Client: The target is a lipoyl-binding domain-containing protein from Pseudomonadota.

Target sequence: MMSERITALTLPKWGLSMQDGCISTWHVEEGAEVSRGDEIVDIETEKINNTFEAPASGVLRRRLAKEGDEIKVGALFGIIAEADVGDDEIDRFIEAFDAP

Starting binder: PLSPEVQALLEALREFLRQQLPQQSEEAVRKTAYQIGEAELDDEEDREQWKAVVEEEMEEYRKERAQ

Predicted structure:
């Protein structure tokens, strides 16, 4: 499930033993424009530290995890979307993403 | 032949590539894949083998997406 103009940011699995990662440093503020490939957040795990790049151009509309938060592999931690996408649409996307 | 250590990580690598290559640049994905090998493999020969496996798997992904 995805809107054509909404991009989900999810934590990838970086190895057999990885189950979670910690948001270390956001490089982009909520509301800022990003281009595909821009560095947006550093994520630390016990074995690997890496920088997550924007997978699409748009606006970073949601930062769903804060610096210091631990999140699970596959968890939604952010939203990129065009500026004119409504907040209600984004909220519905987030709720549908977490539904079982 | 692949070492047992490298072989044990192969399925995880494939899943990682399938999830990340649509979302991230190949350069970023390669960097992370390299870091996985350095984190999980202690032997230098295994790490060299891992780098070759990463390149082969990324190439295979590109071939599946080409028209």
């Amino acid at each position: 499930m995805m809107s054509e103009r909404i991009t989900a940011l999810t934590l990838p699995k970086w190895g057999l033993s990885m189950q979670d990662g910690c948001i270390s440093t956001w490089h982009v503020e909520e509301g800022a424009e990003v281009s595909r490939g821009d560095e947006i957040v550093d994520i630390e795990t016990e074995k690997i530290n890496n920088t997550f790049e924007a997978p699409a151009s748009g606006v970073l509309r949601r930062r769903l995890a804060k610096e210091g938060d631990e999140i699970k592999v596959g968890a939604l931690f952010g939203i990129i979307a065009e500026a004119d996408v409504g907040d209600d649409e984004i909220d519905r996307f987030i709720e549908a993403f977490d539904a079982p | 032949p692949l070492s047992p250590e490298v072989q044990a990580l192969l399925e995880a690598l494939r899943e990682f590539l399938r999830q990340q290559l649509p979302q991230q640049s190949e350069e970023a994905v390669r960097k992370t894949a390299y870091q996985i090998g350095e984190a999980e493999l202690d032997d230098e020969e295994d790490r060299e083998q891992w780098k070759a496996v990463v390149e082969e798997e990324m190439e295979e992904y590109r071939k599946e997406r080409a028209q």

Consultant: Every structure and binding outcome here is a prediction from modeling, not a measurement.

Client: Is Phe16→Leu + Ile36→Phe predicted to be a stronger binder than the starting design, or a weaker one?

Consultant: Neither; predicted binding is about equal. Neither design settles into a reliable position on the target, so the tie says little about these helix residues. The start remains the baseline.

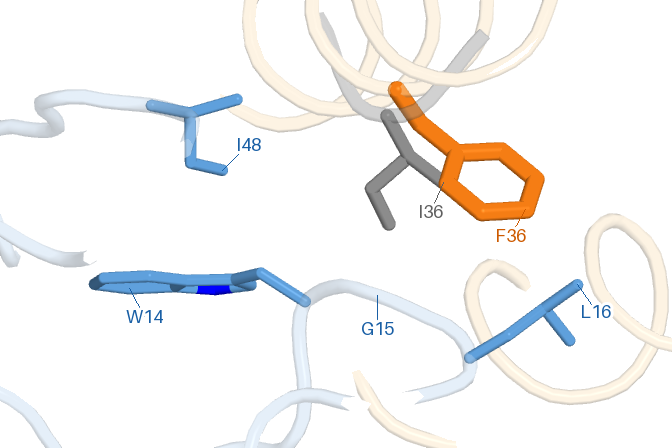
Ile36→Phe near target Trp14, Gly15, Leu16 and Ile48, with the old side chain gray, the new one orange and target residues blue. The close-ups each come from a single predicted structure, whose polar contacts are dashed; a bond that most other predictions lack is treated as absent in the text.

Client: What would you expect from Ala12→Lys?

Consultant: Weaker binding is expected. This adds a flexible positive charge to the first helix, but with neither version placed reliably, no contact explains the drop.

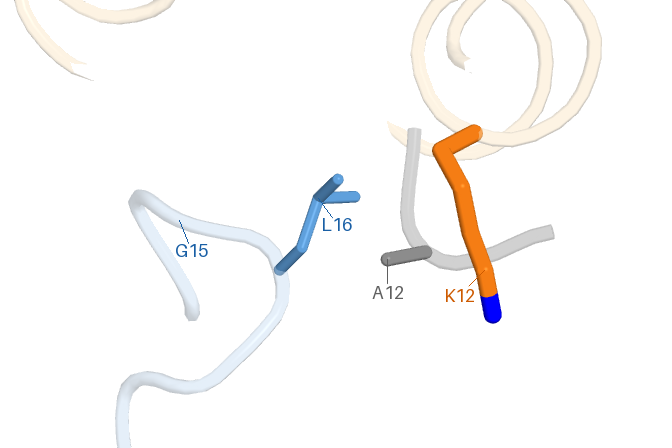
Ala12→Lys, with target Gly15 and Leu16.

Client: How would binding shift with Gln19→Glu + Ala28→Leu?

Consultant: It is predicted to strengthen greatly, and a definite binding arrangement emerges. Leu28, in the second helix, rests against target Thr51 and Glu53, while Glu19, in the first, grazes target Thr10 and Lys13. Leucine may supply nonpolar surface that alanine lacks, though the replacements arrive together and neither can be credited alone. This becomes the baseline.

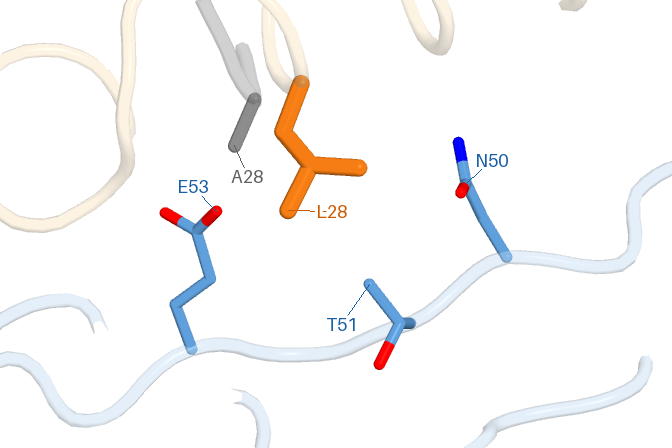
Ala28→Leu, with target Asn50, Thr51 and Glu53.

Client: Is Gln35→Asn expected to make a stronger binder or a weaker one?

Consultant: A much weaker one in the model, with no dependable placement. From the second helix, Gln35 touches target Ile48 and hydrogen-bonds to target Asn50 and the Asn49 backbone. Asparagine keeps the amide but is a carbon shorter, perhaps too short to reach.

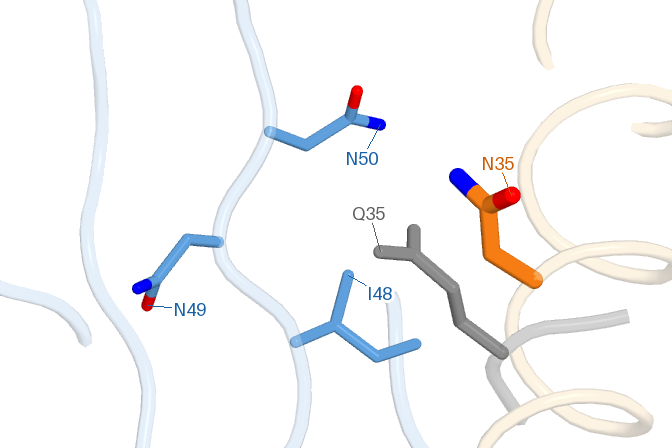
Gln35→Asn, with target Ile48, Asn49 and Asn50.

Client: What should I expect from Gln24→Phe + Lys31→His?

Consultant: Expect far weaker binding, with the placement uncertain again. The binder's loop residue Gln24 lies against target Phe52 and Glu53 and hydrogen-bonds to the latter's backbone, while Lys31 in the second helix meets target Asn50. Rings may fit poorly where flexible polar chains sat, but either replacement could be responsible.

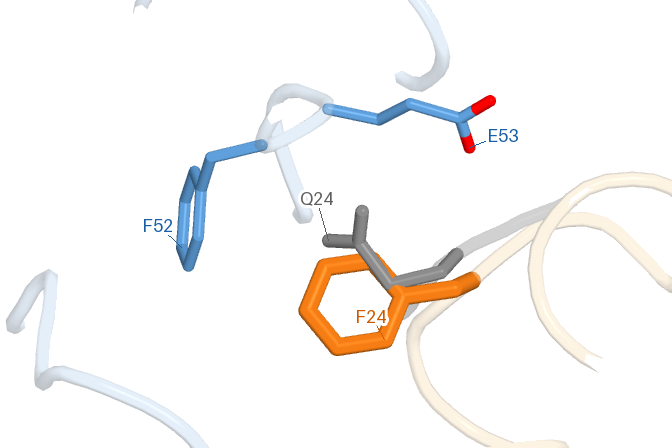
Gln24→Phe, with target Phe52 and Glu53.

Client: What happens to binding with Glu40→Gly?

Consultant: It is predicted to weaken sharply, and the model loses its clear arrangement. Glu40, in the second helix, hydrogen-bonds to the backbone of target Leu16. Glycine removes the side chain and may also loosen the helix.

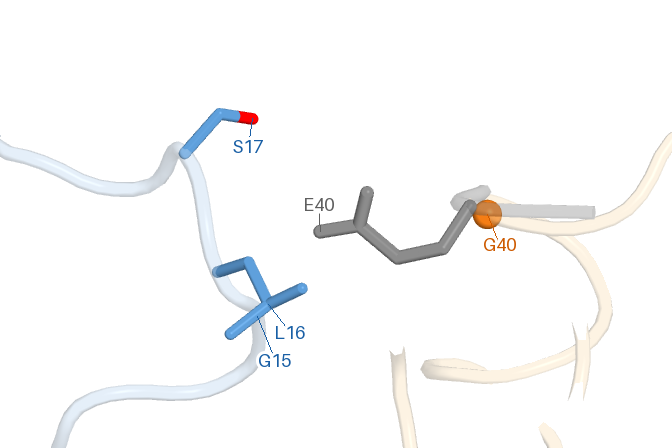
Glu40→Gly, with target Gly15, Leu16 and Ser17.

Client: Which describes Leu28→His, stronger or weaker?

Consultant: Weaker, by prediction. Histidine still touches target Glu53 and trades packing on Thr51 for a hydrogen bond to its backbone. Binder Glu40 gains a salt bridge to target Lys47, but binder Lys31 leaves target Asn50, and binder Gln35 loses its bonds to Asn49 and Asn50. The new polar contacts apparently don't compensate.

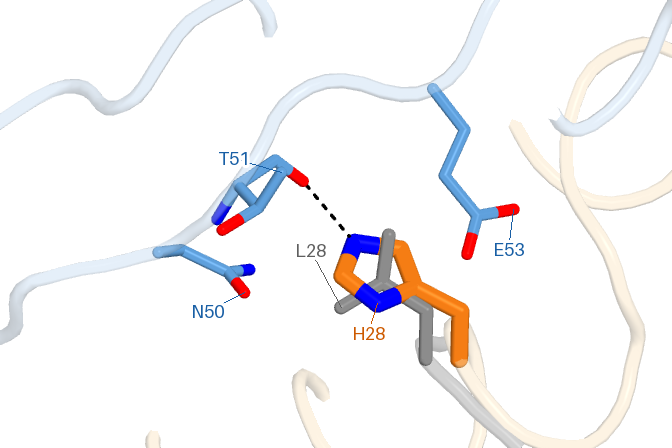
Leu28→His, with target Asn50, Thr51 and Glu53.

Client: What do you anticipate for Ala8→Glu?

Consultant: The predicted result is stronger binding. Ala8, in the first helix, has no lasting target contact, and glutamate only brushes target Leu16, which hardly explains the gain. Glu8 joins the baseline.

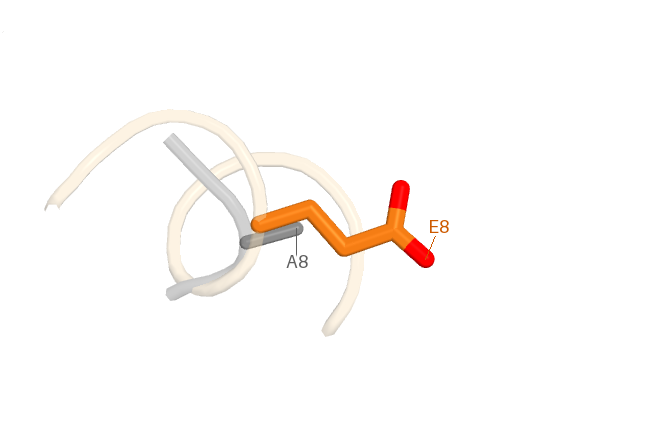
Ala8→Glu, with no target residue close enough to draw.

Client: How would Leu28→Ser shift binding?

Consultant: It is expected to weaken a great deal. Leucine's packing against target Thr51 and Glu53 gives way to an uncertain placement. Together with the histidine result, this suggests the position prefers a sizable nonpolar side chain.

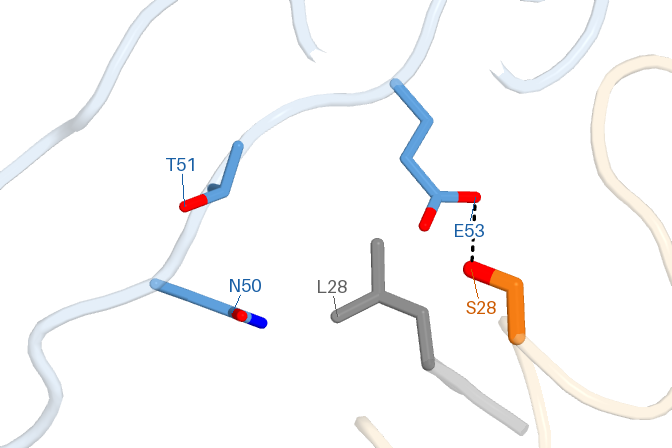
Leu28→Ser, with target Asn50, Thr51 and Glu53.

Client: Is the Phe16→Gln candidate stronger or weaker?

Consultant: Much weaker, the model predicts. Phe16, in the first helix, lies against target Trp14, and with glutamine the binder finds no convincing position. A polar amide is probably a poor substitute for a hydrophobic ring beside tryptophan.

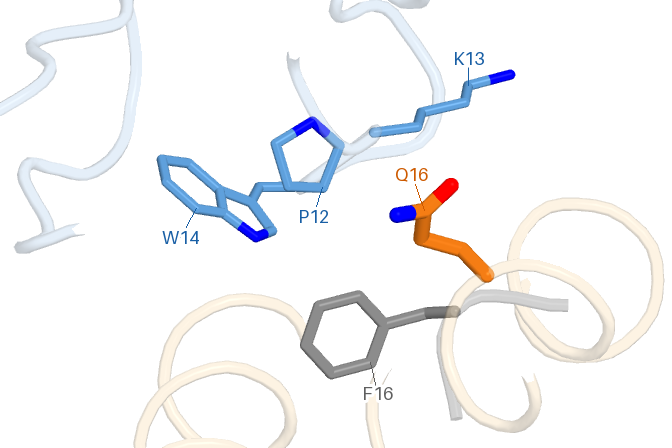
Phe16→Gln, with target Pro12, Lys13 and Trp14.

Client: And what would you expect from Phe16→Asp?

Consultant: Expect far weaker binding. Aspartate contacts target Lys13 instead of Trp14. Binder Leu13 picks up target Gly15, but binder Gln24, Leu28 and Ala39 lose target Phe52, Thr51 and Ile48, respectively. Even a nearby opposite charge seems unable to replace the hydrophobic contact.

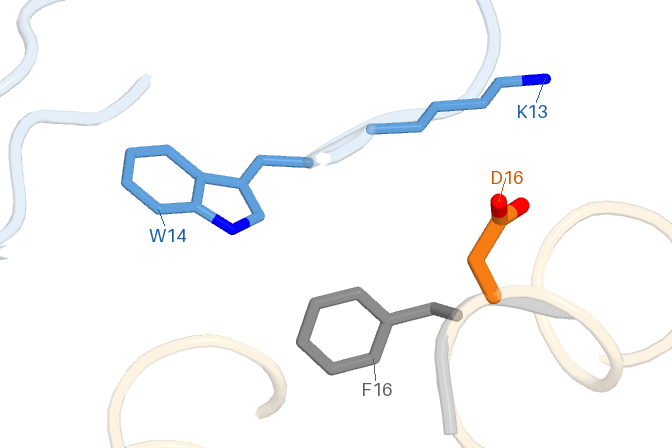
Phe16→Asp, with target Lys13 and Trp14.

Client: How does binding respond to Ala12→Trp?

Consultant: It is predicted to strengthen. Alanine touches only target Leu16, whereas tryptophan spreads along that loop from Lys13 through Trp14 and Gly15 to Leu16, and hydrogen-bonds to the Lys13 backbone. Its broad ring and NH donor appear to suit this surface. Binder Gln20 also gains target Pro12, although binder Gln24, Lys31 and Gln35 lose their packing with target Phe52, Asn50 and Ile48, respectively. Trp12 enters the baseline.

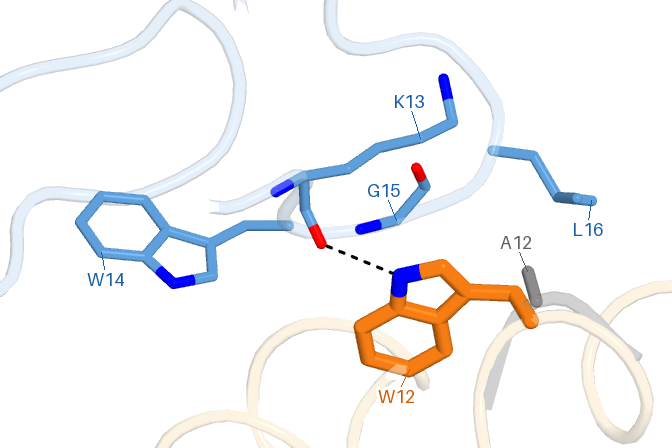
Ala12→Trp, with target Lys13, Trp14, Gly15 and Leu16.

Client: Stronger or weaker with Lys63→Arg?

Consultant: Neither; it is modeled as roughly equivalent. Both residues are positive, and neither keeps contact with the target from the third helix. The baseline retains lysine.

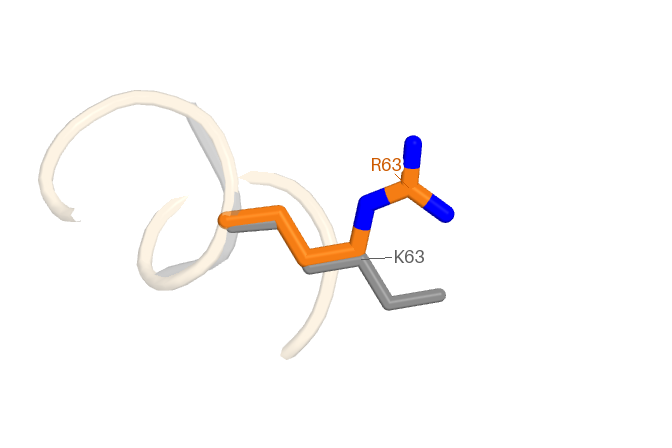
Lys63→Arg, with no target residue close enough to draw.

Client: What is your expectation for Tyr61→Ile?

Consultant: Much weaker binding is predicted, though neither side chain holds a target contact from the third helix. Binder Trp12 loses its bond to the target Lys13 backbone, and binder Gln20 and Glu40 lose target Pro12 and Gly15. That comes despite binder Gln35 regaining target Ile48 and Glu40 forming a salt bridge with target Lys47. Tyrosine may support the fold that positions the binding helices.

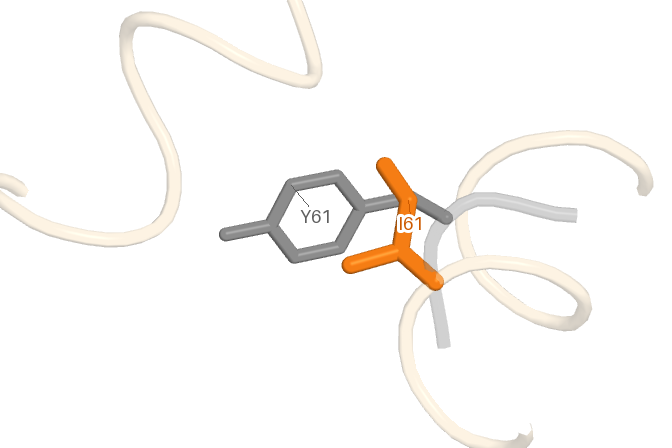
Tyr61→Ile, with no target residue close enough to draw.

Client: Would Asp42→Glu shift binding?

Consultant: Probably not appreciably, by prediction. This binder loop position keeps its negative charge and has no persistent target contact either way. Asp42 stays.

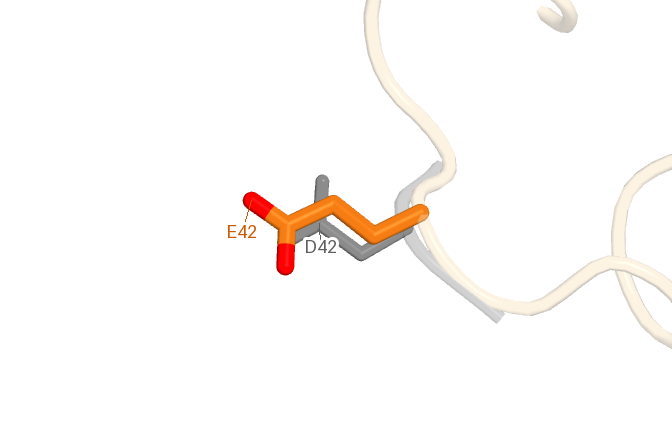
Asp42→Glu, with no target residue close enough to draw.

Client: Is Ile36→Arg better described as stronger or weaker?

Consultant: Far weaker in the prediction, with no trustworthy placement. From the second helix, Ile36 nestles against target Trp14, Gly15 and Ile48. That largely nonpolar patch probably accommodates a long, charged side chain badly.

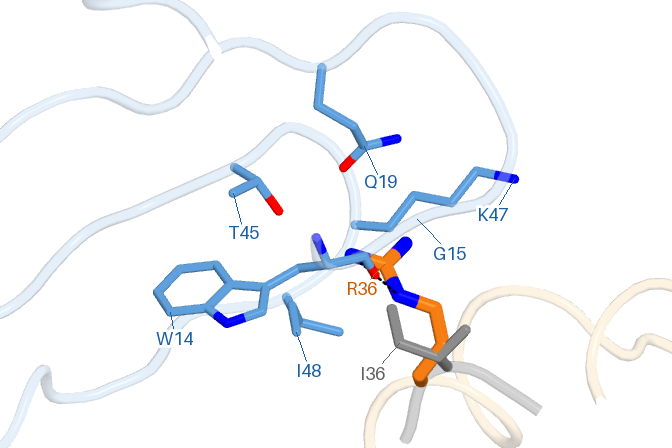
Ile36→Arg, with target Trp14, Gly15, Lys47 and Ile48 among the residues drawn.

Client: What would you expect with Gln35→Leu?

Consultant: Expect much weaker binding. In this baseline Gln35 only skims target Ile48 and Asn49. Leucine packs against Ile48 and Asn50, but binder Glu40 loses target Gly15 and its bond to the Leu16 backbone. Given the asparagine result, both glutamine's length and its polarity may matter, though its faint contacts here leave that uncertain.

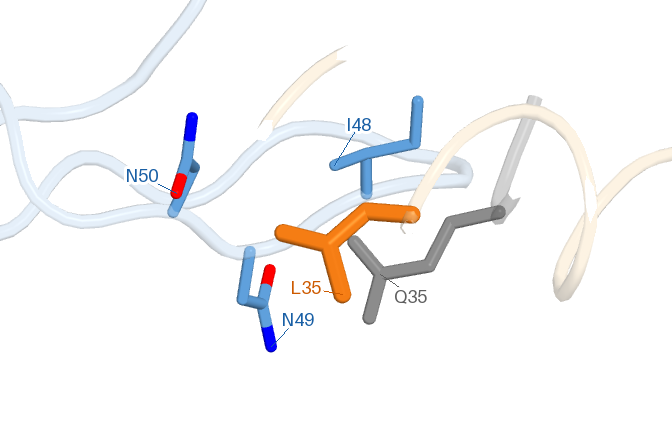
Gln35→Leu, with target Ile48, Asn49 and Asn50.

Client: How would binding change with Ala39→Gln + Tyr61→Ile?

Consultant: It is predicted to fall steeply. Position 39, in the second helix, touches target Lys47 as either residue, and position 61 stays out of contact. Binder Gln35 regains target Ile48, but binder Trp12 and Glu40 lose their bonds to the target backbone, and Glu40 leaves target Gly15. Tyr61→Ile alone already brings a large predicted loss, so Gln39 can't be judged separately.

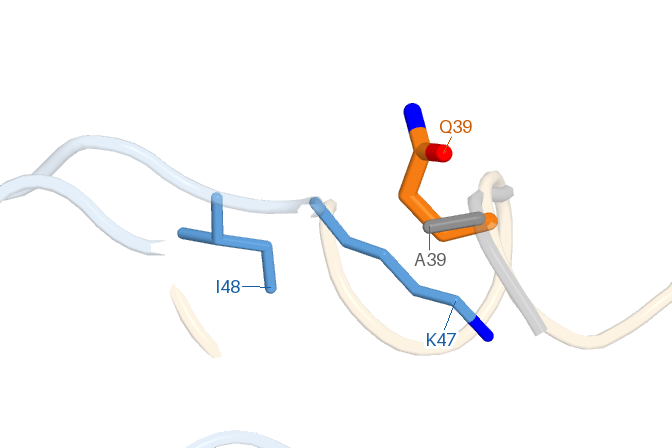
Ala39→Gln, with target Lys47 and Ile48.

Client: Is Ser25→His predicted to give a stronger or a weaker binder?

Consultant: A far weaker one, as modeled. Ser25, in a binder loop, hydrogen-bonds to target Glu53 through both backbone and side chain. Histidine merely grazes target Arg36, Gly37 and Glu53, while binder Gln24 and Glu40 lose their packing with target Glu53 and Gly15. The ring is probably too bulky for serine's close approach.

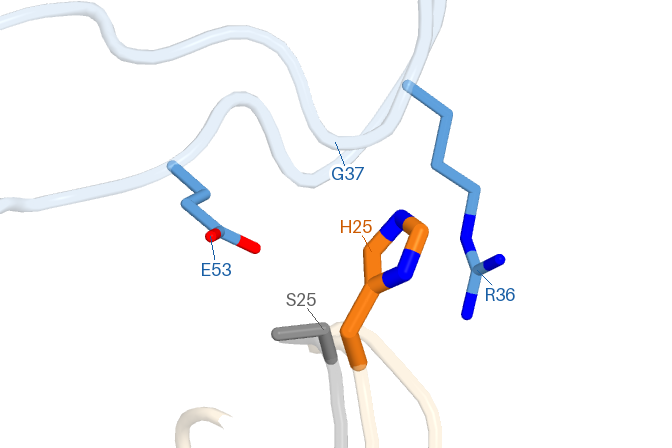
Ser25→His, with target Arg36, Gly37 and Glu53.

Client: Which design is best overall?

Consultant: The baseline carrying Ala8→Glu + Ala12→Trp + Gln19→Glu + Ala28→Leu. It is predicted to bind far better than the start, with a confidently modeled interface.

Its sequence is: PLSPEVQELLEWLREFLREQLPQQSEELVRKTAYQIGEAELDDEEDREQWKAVVEEEMEEYRKERAQ

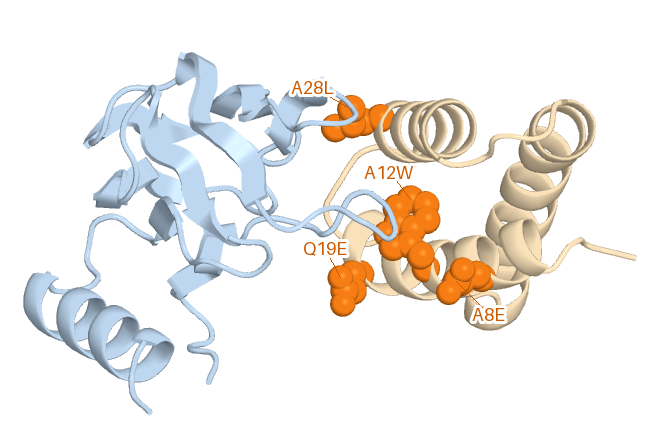
The final complex, with the target pale blue, the binder pale orange and side chains that differ from the start as orange spheres.

Client: What does this target want from a binder?

Consultant: The predictions favor covering the target's Lys13 to Leu16 loop with large hydrophobic side chains, here binder Trp12, Phe16 and Ile36. Hydrogen bonds from binder Trp12 and Glu40 hold that loop's backbone, and binder Glu8 and Leu9 flank target Leu16.

Around target Glu53, they favor close polar contacts from binder Gln24 and the small Ser25, with nonpolar Leu28 alongside. Between these patches, binder Thr32 touches target Trp14 and hydrogen-bonds to Asn50, though no candidate probes it. Glutamine is the preferred residue among those tried at binder position 35, and Tyr61 is worth keeping despite lying off the interface.

The predictions argue against polar or charged replacements at binder positions 16, 28 and 36, lysine at 12, bulk at 25 and glycine at 40. They also caution against trusting a new salt bridge or packing contact when it costs hydrogen bonds to the target's backbone.